Researcher: The target is V-type ATP synthase subunit F from Desulfurococcales, or possibly one domain of it: MTAIKEEKVLVIGDPAICLIGAAAGSDFYIFRDNCEELLNYIRENIGIYGVYIVSRNVINKCKDISSELNKLDALIVIIDSPETLKKIKPKEYYEELMMKYVGMKINL

The starting nanobody, numbered sequentially like the target, is: QVQLQESGGGLVQAGGSLRLSCAASERILSLDIMGWFRQAPGREREFLAQIATRTGRAYYAESVKDRTTISRDNAKNTVYLEMNNLNADDTGIYFCAARRHDPTIIHPTFKYWGQGTQVTVSS

Here is the predicted structure of the unmutated complex.
């Protein structure tokens, strides 16, 4: 009989991705634009998590985080944050398209 | 109350090895992280190594990484420290410590401490 270990998951990113992680039963770290603080948090908790889910903006801002995570015996998953999706304002975008291509100002 | 008891200290010759044990009064799986510290006379307490009890994954202070091994035996509720190639600067009191993991704490500290065991390195 093979024992199956349950891996703990840490979600690192903005409040929206962290909320999704919390709803799924994961631990989370809300990134505060402080790369050194995050790096120290990862180091102090080495061995606790088997899976890290990290938003891309964290990796982009903190070059050393990717290197540190790759040294871990853990699965690293990099995802786009829901915050990126919020940059699209569909009502305003549609109104701009109507003005640009039809010459009509609409109020939605 | 968690109690930690170190053993295996004593007099060691330079170039020799240190082998310490830390027995816990409860299951070490409930303690998340266990580690070893030391304190030389007149110096501040120094982190050496820690181990996650559930996974066995370890983290070492850079200054001792190349000659130090931390391990655990969950069935015996015991954590071990081995350090090789000892010198006089390794003389001090060696402490076992433990903490539980709280993901909301940014700078966790070790809550439970043993009494310490003296290690003296002679030339």
């Amino acid at each position: 009989m093979t024992a199956i270990k349950e891996e703990k998951v840490l979600v690192i990113g903005d409040p929206a991705i962290c909320l999704i992680g919390a709803a799924a039963g994961s631990d989370f770290y809300i990134f505060r634009d402080n790369c050194e603080e995050l790096l120290n948090y990862i180091r102090e908790n080495i061995g606790i998590y088997g899976v890290y889910i990290v938003s891309r903006n964290v990796i982009n801002k903190c070059k050393d985080i990717s290197s540190e995570l790759n040294k871990l015996d853990a699965l690293i998953v990099i995802i786009d944050s829901p915050e990126t999706l919020k940059k699209i304002k569909p009502k305003e975008y549609y109104e701009e398209l109507m003005m640009k291509y039809v010459g009509m100002k609409i109020n939605l | 109350q968690v109690q930690l008891q170190e053993s295996g200290g004593g007099l060691v010759q330079a170039g020799g090895s240190l082998r310490l044990s830390c027995a816990a009064s409860e299951r070490i799986l409930s303690l998340d992280i266990m580690g070893w510290f030391r304190q030389a006379p007149g110096r501040e307490r120094e982190f050496l190594a820690q181990i996650a009890t559930r996974t066995g994954r370890a983290y070492y202070a850079e200054s001792v990484k190349d000659r130090t091994t931390i391990s655990r035996d969950n069935a015996k509720n015991t954590v071990y420290l081995e350090m090789n190639n000892l010198n006089a600067d390794d003389t001090g009191i060696y402490f076992c410590a433990a903490r539980r993991h709280d993901p909301t704490i940014i700078h966790p500290t070790f809550k439970y401490w043993g009494q310490g065991t003296q290690v003296t390195v002679s030339s």

Modeller: All structures and outcomes here come from computation, not from experiment.

Researcher: What does I33S do in the nanobody's CDR1?

Modeller: It is predicted to be strongly deleterious. Ile33 rests against the target's Ile48, and with serine there is no reliable model of the complex. A small, polar side chain probably cannot replace that hydrophobic contact.

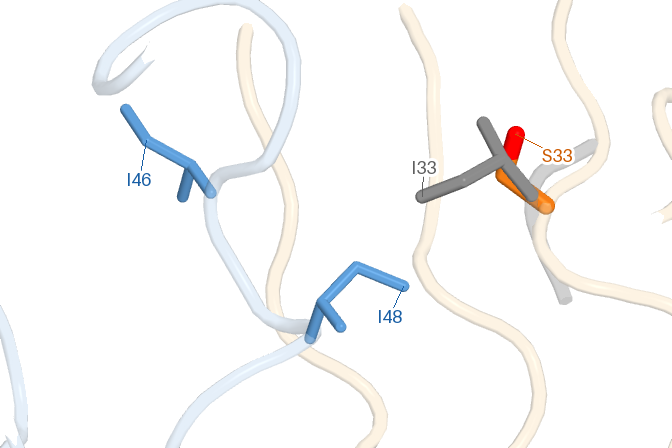
I33S laid onto the earlier pose near target Ile46 and Ile48, with the old side chain gray, the new one orange and target residues blue. Throughout, dashed lines are the polar contacts of just the one model drawn; a bond that most other predictions lack is treated as absent in the text.

Researcher: What about H101L with I106R, both in CDR3?

Modeller: That variant ranks far lower and has no dependable pose. His101 hydrogen-bonds to the target's Asn45 and Tyr49, which a leucine side chain cannot do, while Ile106 lies against the target's Tyr29 and Glu37. Either mutation could be responsible.

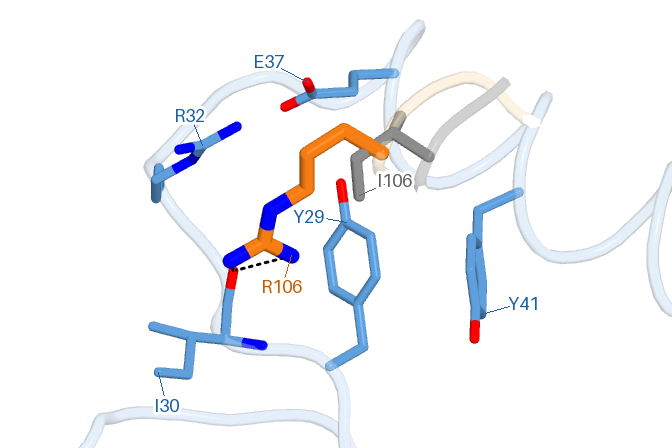
I106R with target Tyr29, Arg32 and Glu37.

Researcher: And R57A in CDR2?

Modeller: Predicted affinity increases, making this the best design so far. Arg57 forms salt bridges with the target's Glu7 and Asp73 and touches Gly47. Alanine gives these up and sits against the target's Ile46 instead. Exposed salt bridges may repay little of the cost of desolvating and ordering a long side chain, so a compact nonpolar contact could serve better.

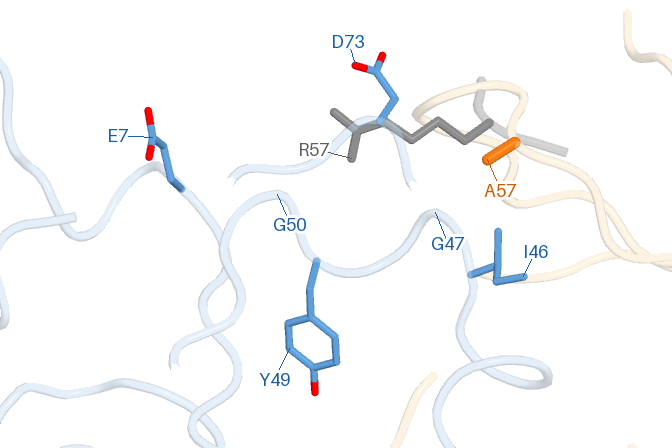
R57A with target Glu7, Ile46, Gly47 and Asp73.

Researcher: Keeping Ala57, what happens with P103A and I106R in CDR3?

Modeller: The pair comes out ahead in the prediction, and both are carried forward. Like isoleucine, Arg106 touches the target's Tyr29, but it adds hydrogen bonds to that residue and the Ile30 backbone, plus a salt bridge to Glu37. It also lies against the target's Arg32, despite their like charges. Ala103 keeps proline's contact with the target's Asp27 but loses a backbone hydrogen bond to Tyr41.

Nearby, the binder's His107 gains a hydrogen bond to the target's Glu37, while His101 packs less against Asn45. Neither mutation can take sole credit, but since Arg106 is accommodated here, H101L looks the likelier cause of the earlier setback.

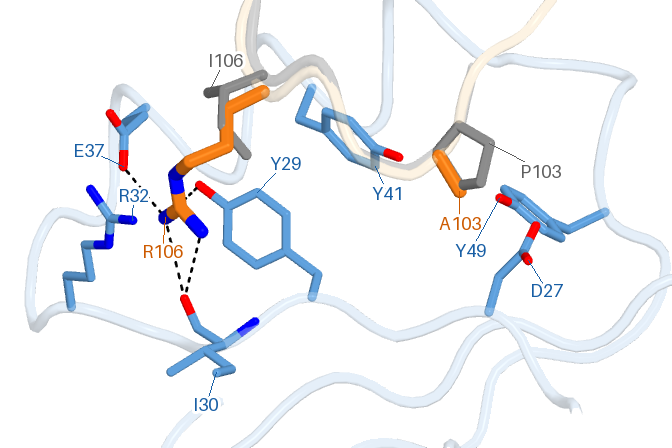
P103A and I106R with target Asp27, Tyr29, Ile30, Arg32, Glu37 and Tyr41.

Researcher: How does I33P fare in CDR1?

Modeller: Predicted binding is much weaker, with no trustworthy placement on the target. Proline is nonpolar, but it is shorter than isoleucine and constrains the backbone. Together with the serine result, this suggests that the position needs enough hydrophobic reach to meet the target's Ile48.

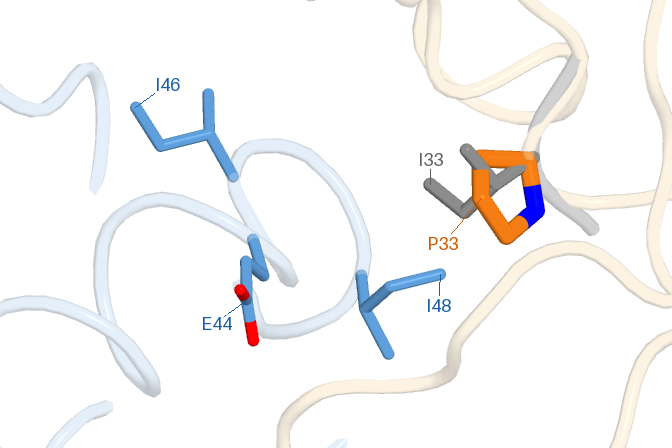
I33P laid onto the earlier pose near target Glu44, Ile46 and Ile48.

Researcher: Suppose we combine Y59R, at the end of CDR2, with R106F in CDR3.

Modeller: The variant falls far behind in the prediction, and its pose is uncertain. Tyr59 leans on the target's Arg43 and Ile46, so arginine there could face a like charge. Phenylalanine at 106 cannot make arginine's salt bridge or side-chain hydrogen bonds. The two effects cannot be separated.

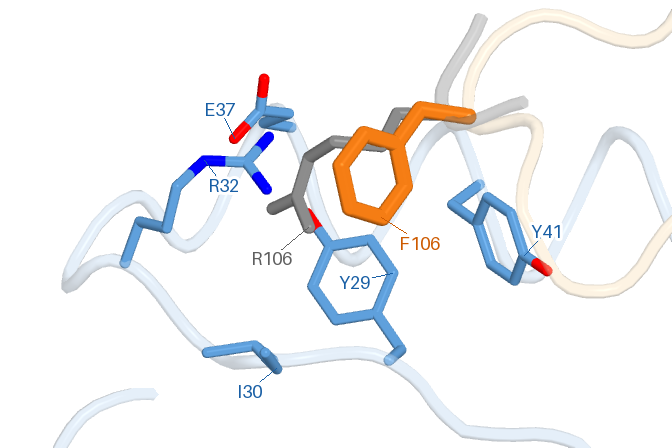
R106F with target Tyr29, Ile30, Arg32 and Glu37.

Researcher: What of A57V in CDR2 with R106A in CDR3?

Modeller: Together they are predicted to be highly deleterious, and no convincing complex emerges. Alanine at 106 is too short and nonpolar to keep arginine's bonds to the target. Valine adds bulk beside the target's Ile46, but this pair does not tell us whether it would fit.

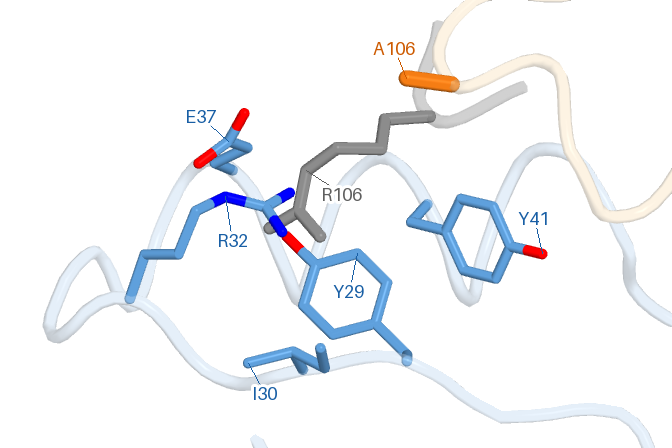
R106A with target Tyr29, Ile30, Arg32 and Glu37.

Researcher: And Y59F by itself?

Modeller: Predicted affinity decreases. Phenylalanine touches the target's Arg43 and Ile46 just as tyrosine does, so the contacts do not explain the drop. The hydroxyl appears to matter, and Tyr59 stays.

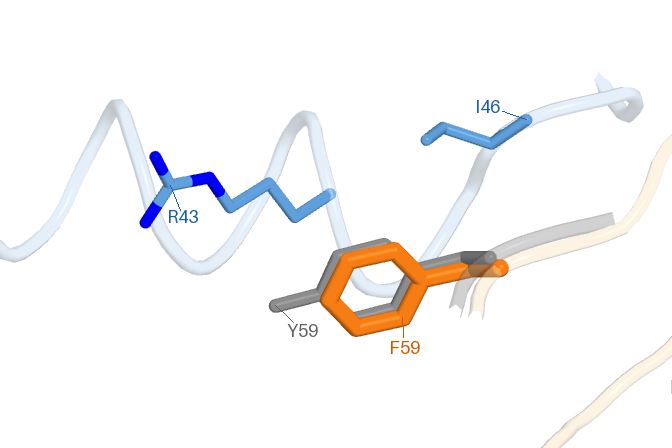
Y59F with target Arg43 and Ile46.

Researcher: What do T55P in CDR2 and R99H in CDR3 do together?

Modeller: They rank much lower, leaving the binding mode unresolved. Thr55 hydrogen-bonds to the backbone of the target's Gly47, and proline has neither a hydroxyl nor a backbone NH to donate. In the best design so far, Arg99 bonds to the target's Glu44 backbone and to Asn45, which the shorter histidine may not reach. Either loss might account for the result.

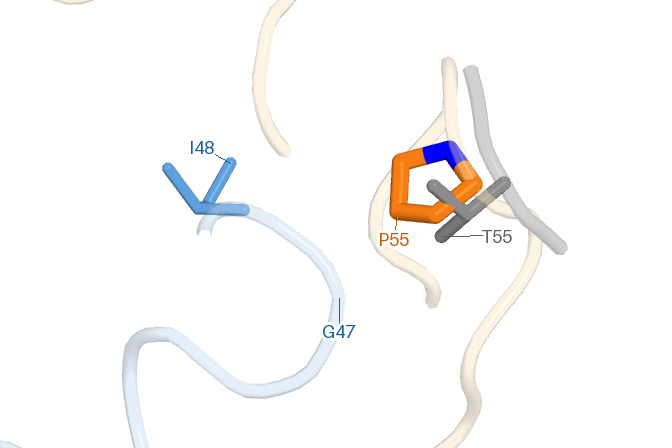
T55P laid onto the earlier pose near target Gly47 and Ile48.

Researcher: How about A52L in CDR2 with R99N in CDR3?

Modeller: Predicted binding is far weaker, without a credible pose. Ala52 sits against the target's Gly47, a close approach that may leave no room for leucine. Asparagine can hydrogen-bond but, like histidine, lacks the reach of Arg99. Both explanations remain tentative because the mutations come together.

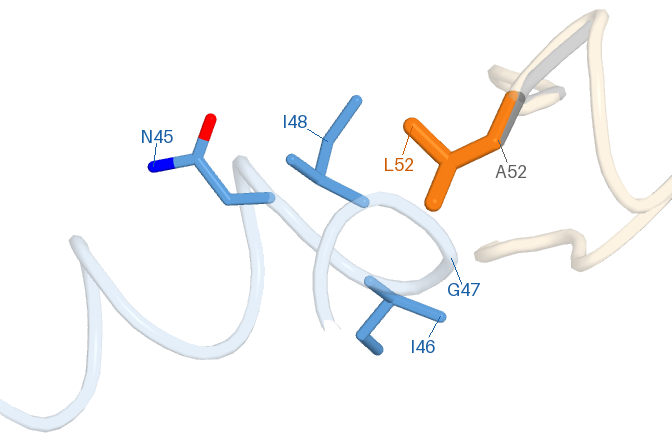
A52L laid onto the earlier pose near target Ile46, Gly47 and Ile48.

Researcher: What does R106K do alone in CDR3?

Modeller: It ranks lower than the best design so far. Lysine keeps the salt bridge to the target's Glu37 and the contact with Tyr29, and its charge is still near Arg32. It loses the hydrogen bonds to Tyr29 and the Ile30 backbone, as well as the packing against Arg32. Arginine's flat guanidinium group, with its several donors, seems to offer more than charge alone.

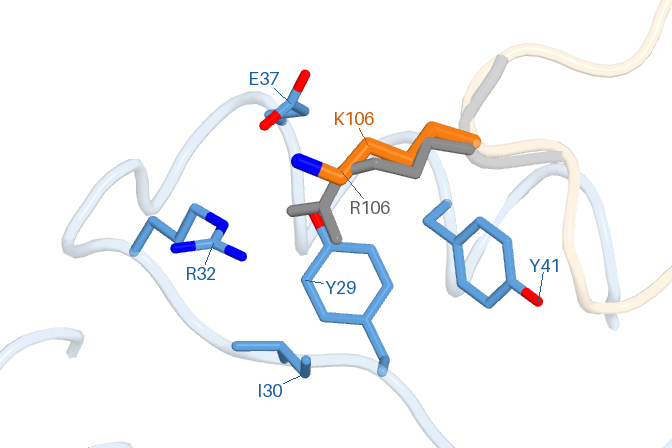
R106K with target Tyr29, Ile30, Arg32 and Glu37.

Researcher: And I105K with K111E, both in CDR3?

Modeller: This variant is predicted to be beneficial and becomes the best design so far. Position 105 only grazes the target's Tyr41 with either side chain, and position 111 has no persistent target contact before or after. The interface contacts therefore offer no explanation. An effect on loop shape or surface charge is possible, but cannot be assigned to either mutation.

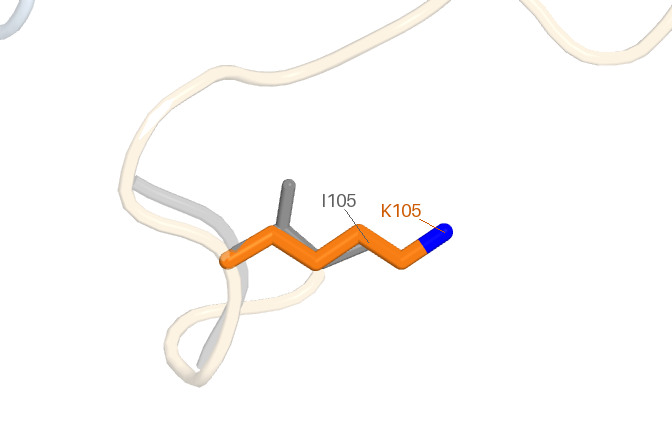
I105K, with no target residue close enough to be drawn.

Researcher: With those retained, what about A103L and P108V in CDR3?

Modeller: Predicted affinity drops sharply, and the nanobody cannot be placed with confidence. Ala103 touches the target's Asp27, where leucine may be too bulky. Pro108 lies against the target's Glu44, and its ring may also hold the loop in a shape that valine would not. Either or both could matter.

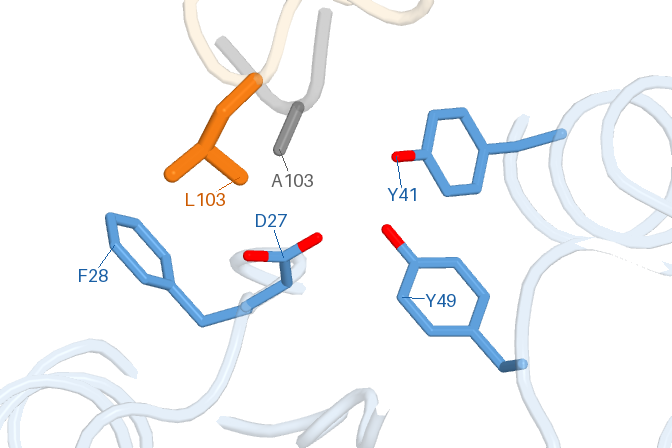
A103L with target Asp27, Phe28, Tyr41 and Tyr49.

Researcher: How do A52F in CDR2 and R106Y in CDR3 fare?

Modeller: They come out far behind in the prediction, with no reliable bound structure. Phenylalanine, like leucine before it, may crowd the target's Gly47. Tyrosine at 106 can hydrogen-bond but cannot form the salt bridge to the target's Glu37. Neither mutation is isolated here.

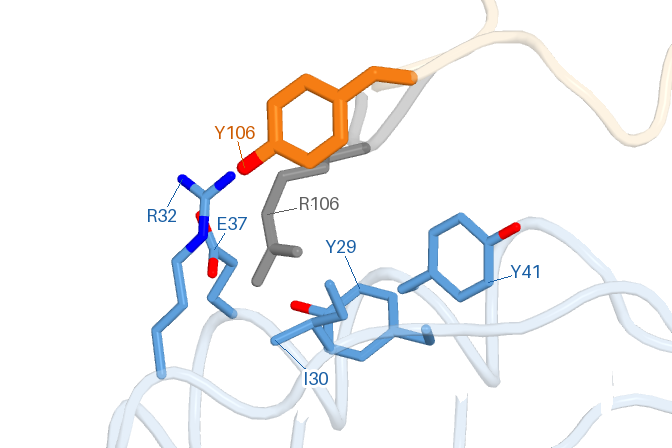
R106Y laid onto the earlier pose near target Tyr29, Arg32 and Glu37.

Researcher: What about R106L on its own?

Modeller: It ranks far lower. Leucine keeps only the contact with the target's Tyr29, losing the hydrogen bonds and the Glu37 salt bridge. Relief from the like charge of the target's Arg32 apparently does not compensate. Since lysine costs less, the pattern suggests that both positive charge and hydrogen bonding count here.

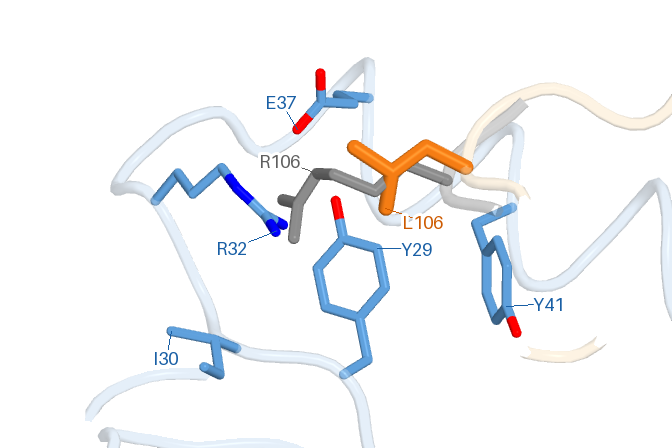
R106L with target Tyr29, Ile30, Arg32 and Glu37.

Researcher: And H101F with E111K in CDR3?

Modeller: The combination is predicted to be strongly deleterious and yields no settled pose. His101 hydrogen-bonds to the target's Asn45 and Tyr49 while nestling against Ile48 and Tyr49. Phenylalanine keeps a ring but, like leucine, cannot make those bonds. E111K restores a lysine present in earlier designs that do have a modelled pose, so suspicion falls mainly on H101F, though it is not isolated.

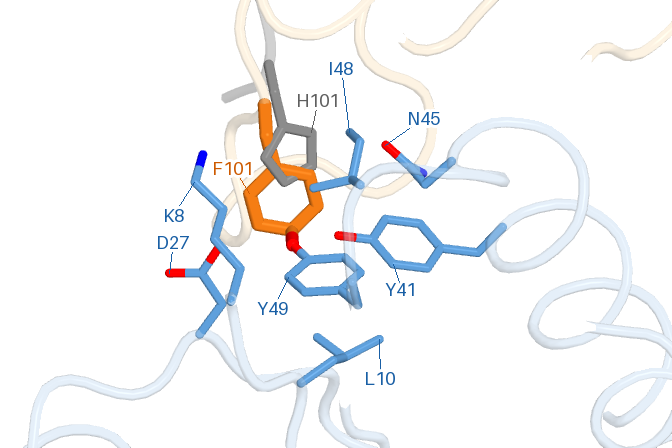
H101F with target Tyr41, Asn45, Ile48 and Tyr49.

Researcher: Which design is best overall?

Modeller: The one carrying R57A, P103A, I105K, I106R and K111E. It ranks far higher than the start, and its predicted interface is moderately confident. Its sequence is: QVQLQESGGGLVQAGGSLRLSCAASERILSLDIMGWFRQAPGREREFLAQIATRTGAAYYAESVKDRTTISRDNAKNTVYLEMNNLNADDTGIYFCAARRHDATKRHPTFEYWGQGTQVTVSS

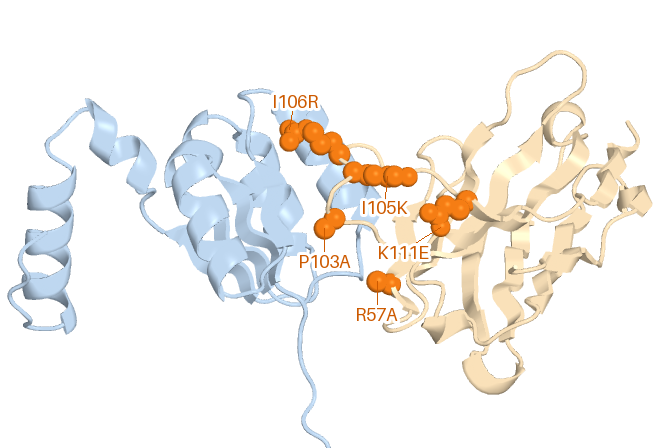
The whole final complex, with the target pale blue, the binder pale orange and side chains that differ from the start as orange spheres.

Researcher: What does this target want from a binder?

Modeller: Along the target's helix end and loop from Arg43 to Tyr49, the predictions favor close nonpolar contacts mixed with hydrogen bonds. On the binder, that means hydrophobic Ile33 against Ile48, small Ala57 against Ile46, and Tyr59, hydroxyl included, against Arg43 and Ile46. Around the target's Tyr29, Ile30 and Glu37, they favor arginine at binder position 106, which supplies both charge and hydrogen-bond donors, with His107 also engaging Glu37.

The binder's Gln50, Thr55, Arg99 and His101 provide further hydrogen bonds, while Ala52, Ala103 and Pro108 make compact contacts. The case for keeping these is less direct, since Gln50 is never varied and the others change only in pairs. Lys105 and Glu111 are favored together, for unclear reasons.

The predictions argue against serine or proline at 33, phenylalanine at 59, and lysine or leucine in place of Arg106. More tentatively, they discourage bulk at 52 and 103, shorter side chains at 99 and nonpolar ones at 101. Nor is every salt bridge worth keeping: they favor one at 106, but prefer a small nonpolar contact at 57.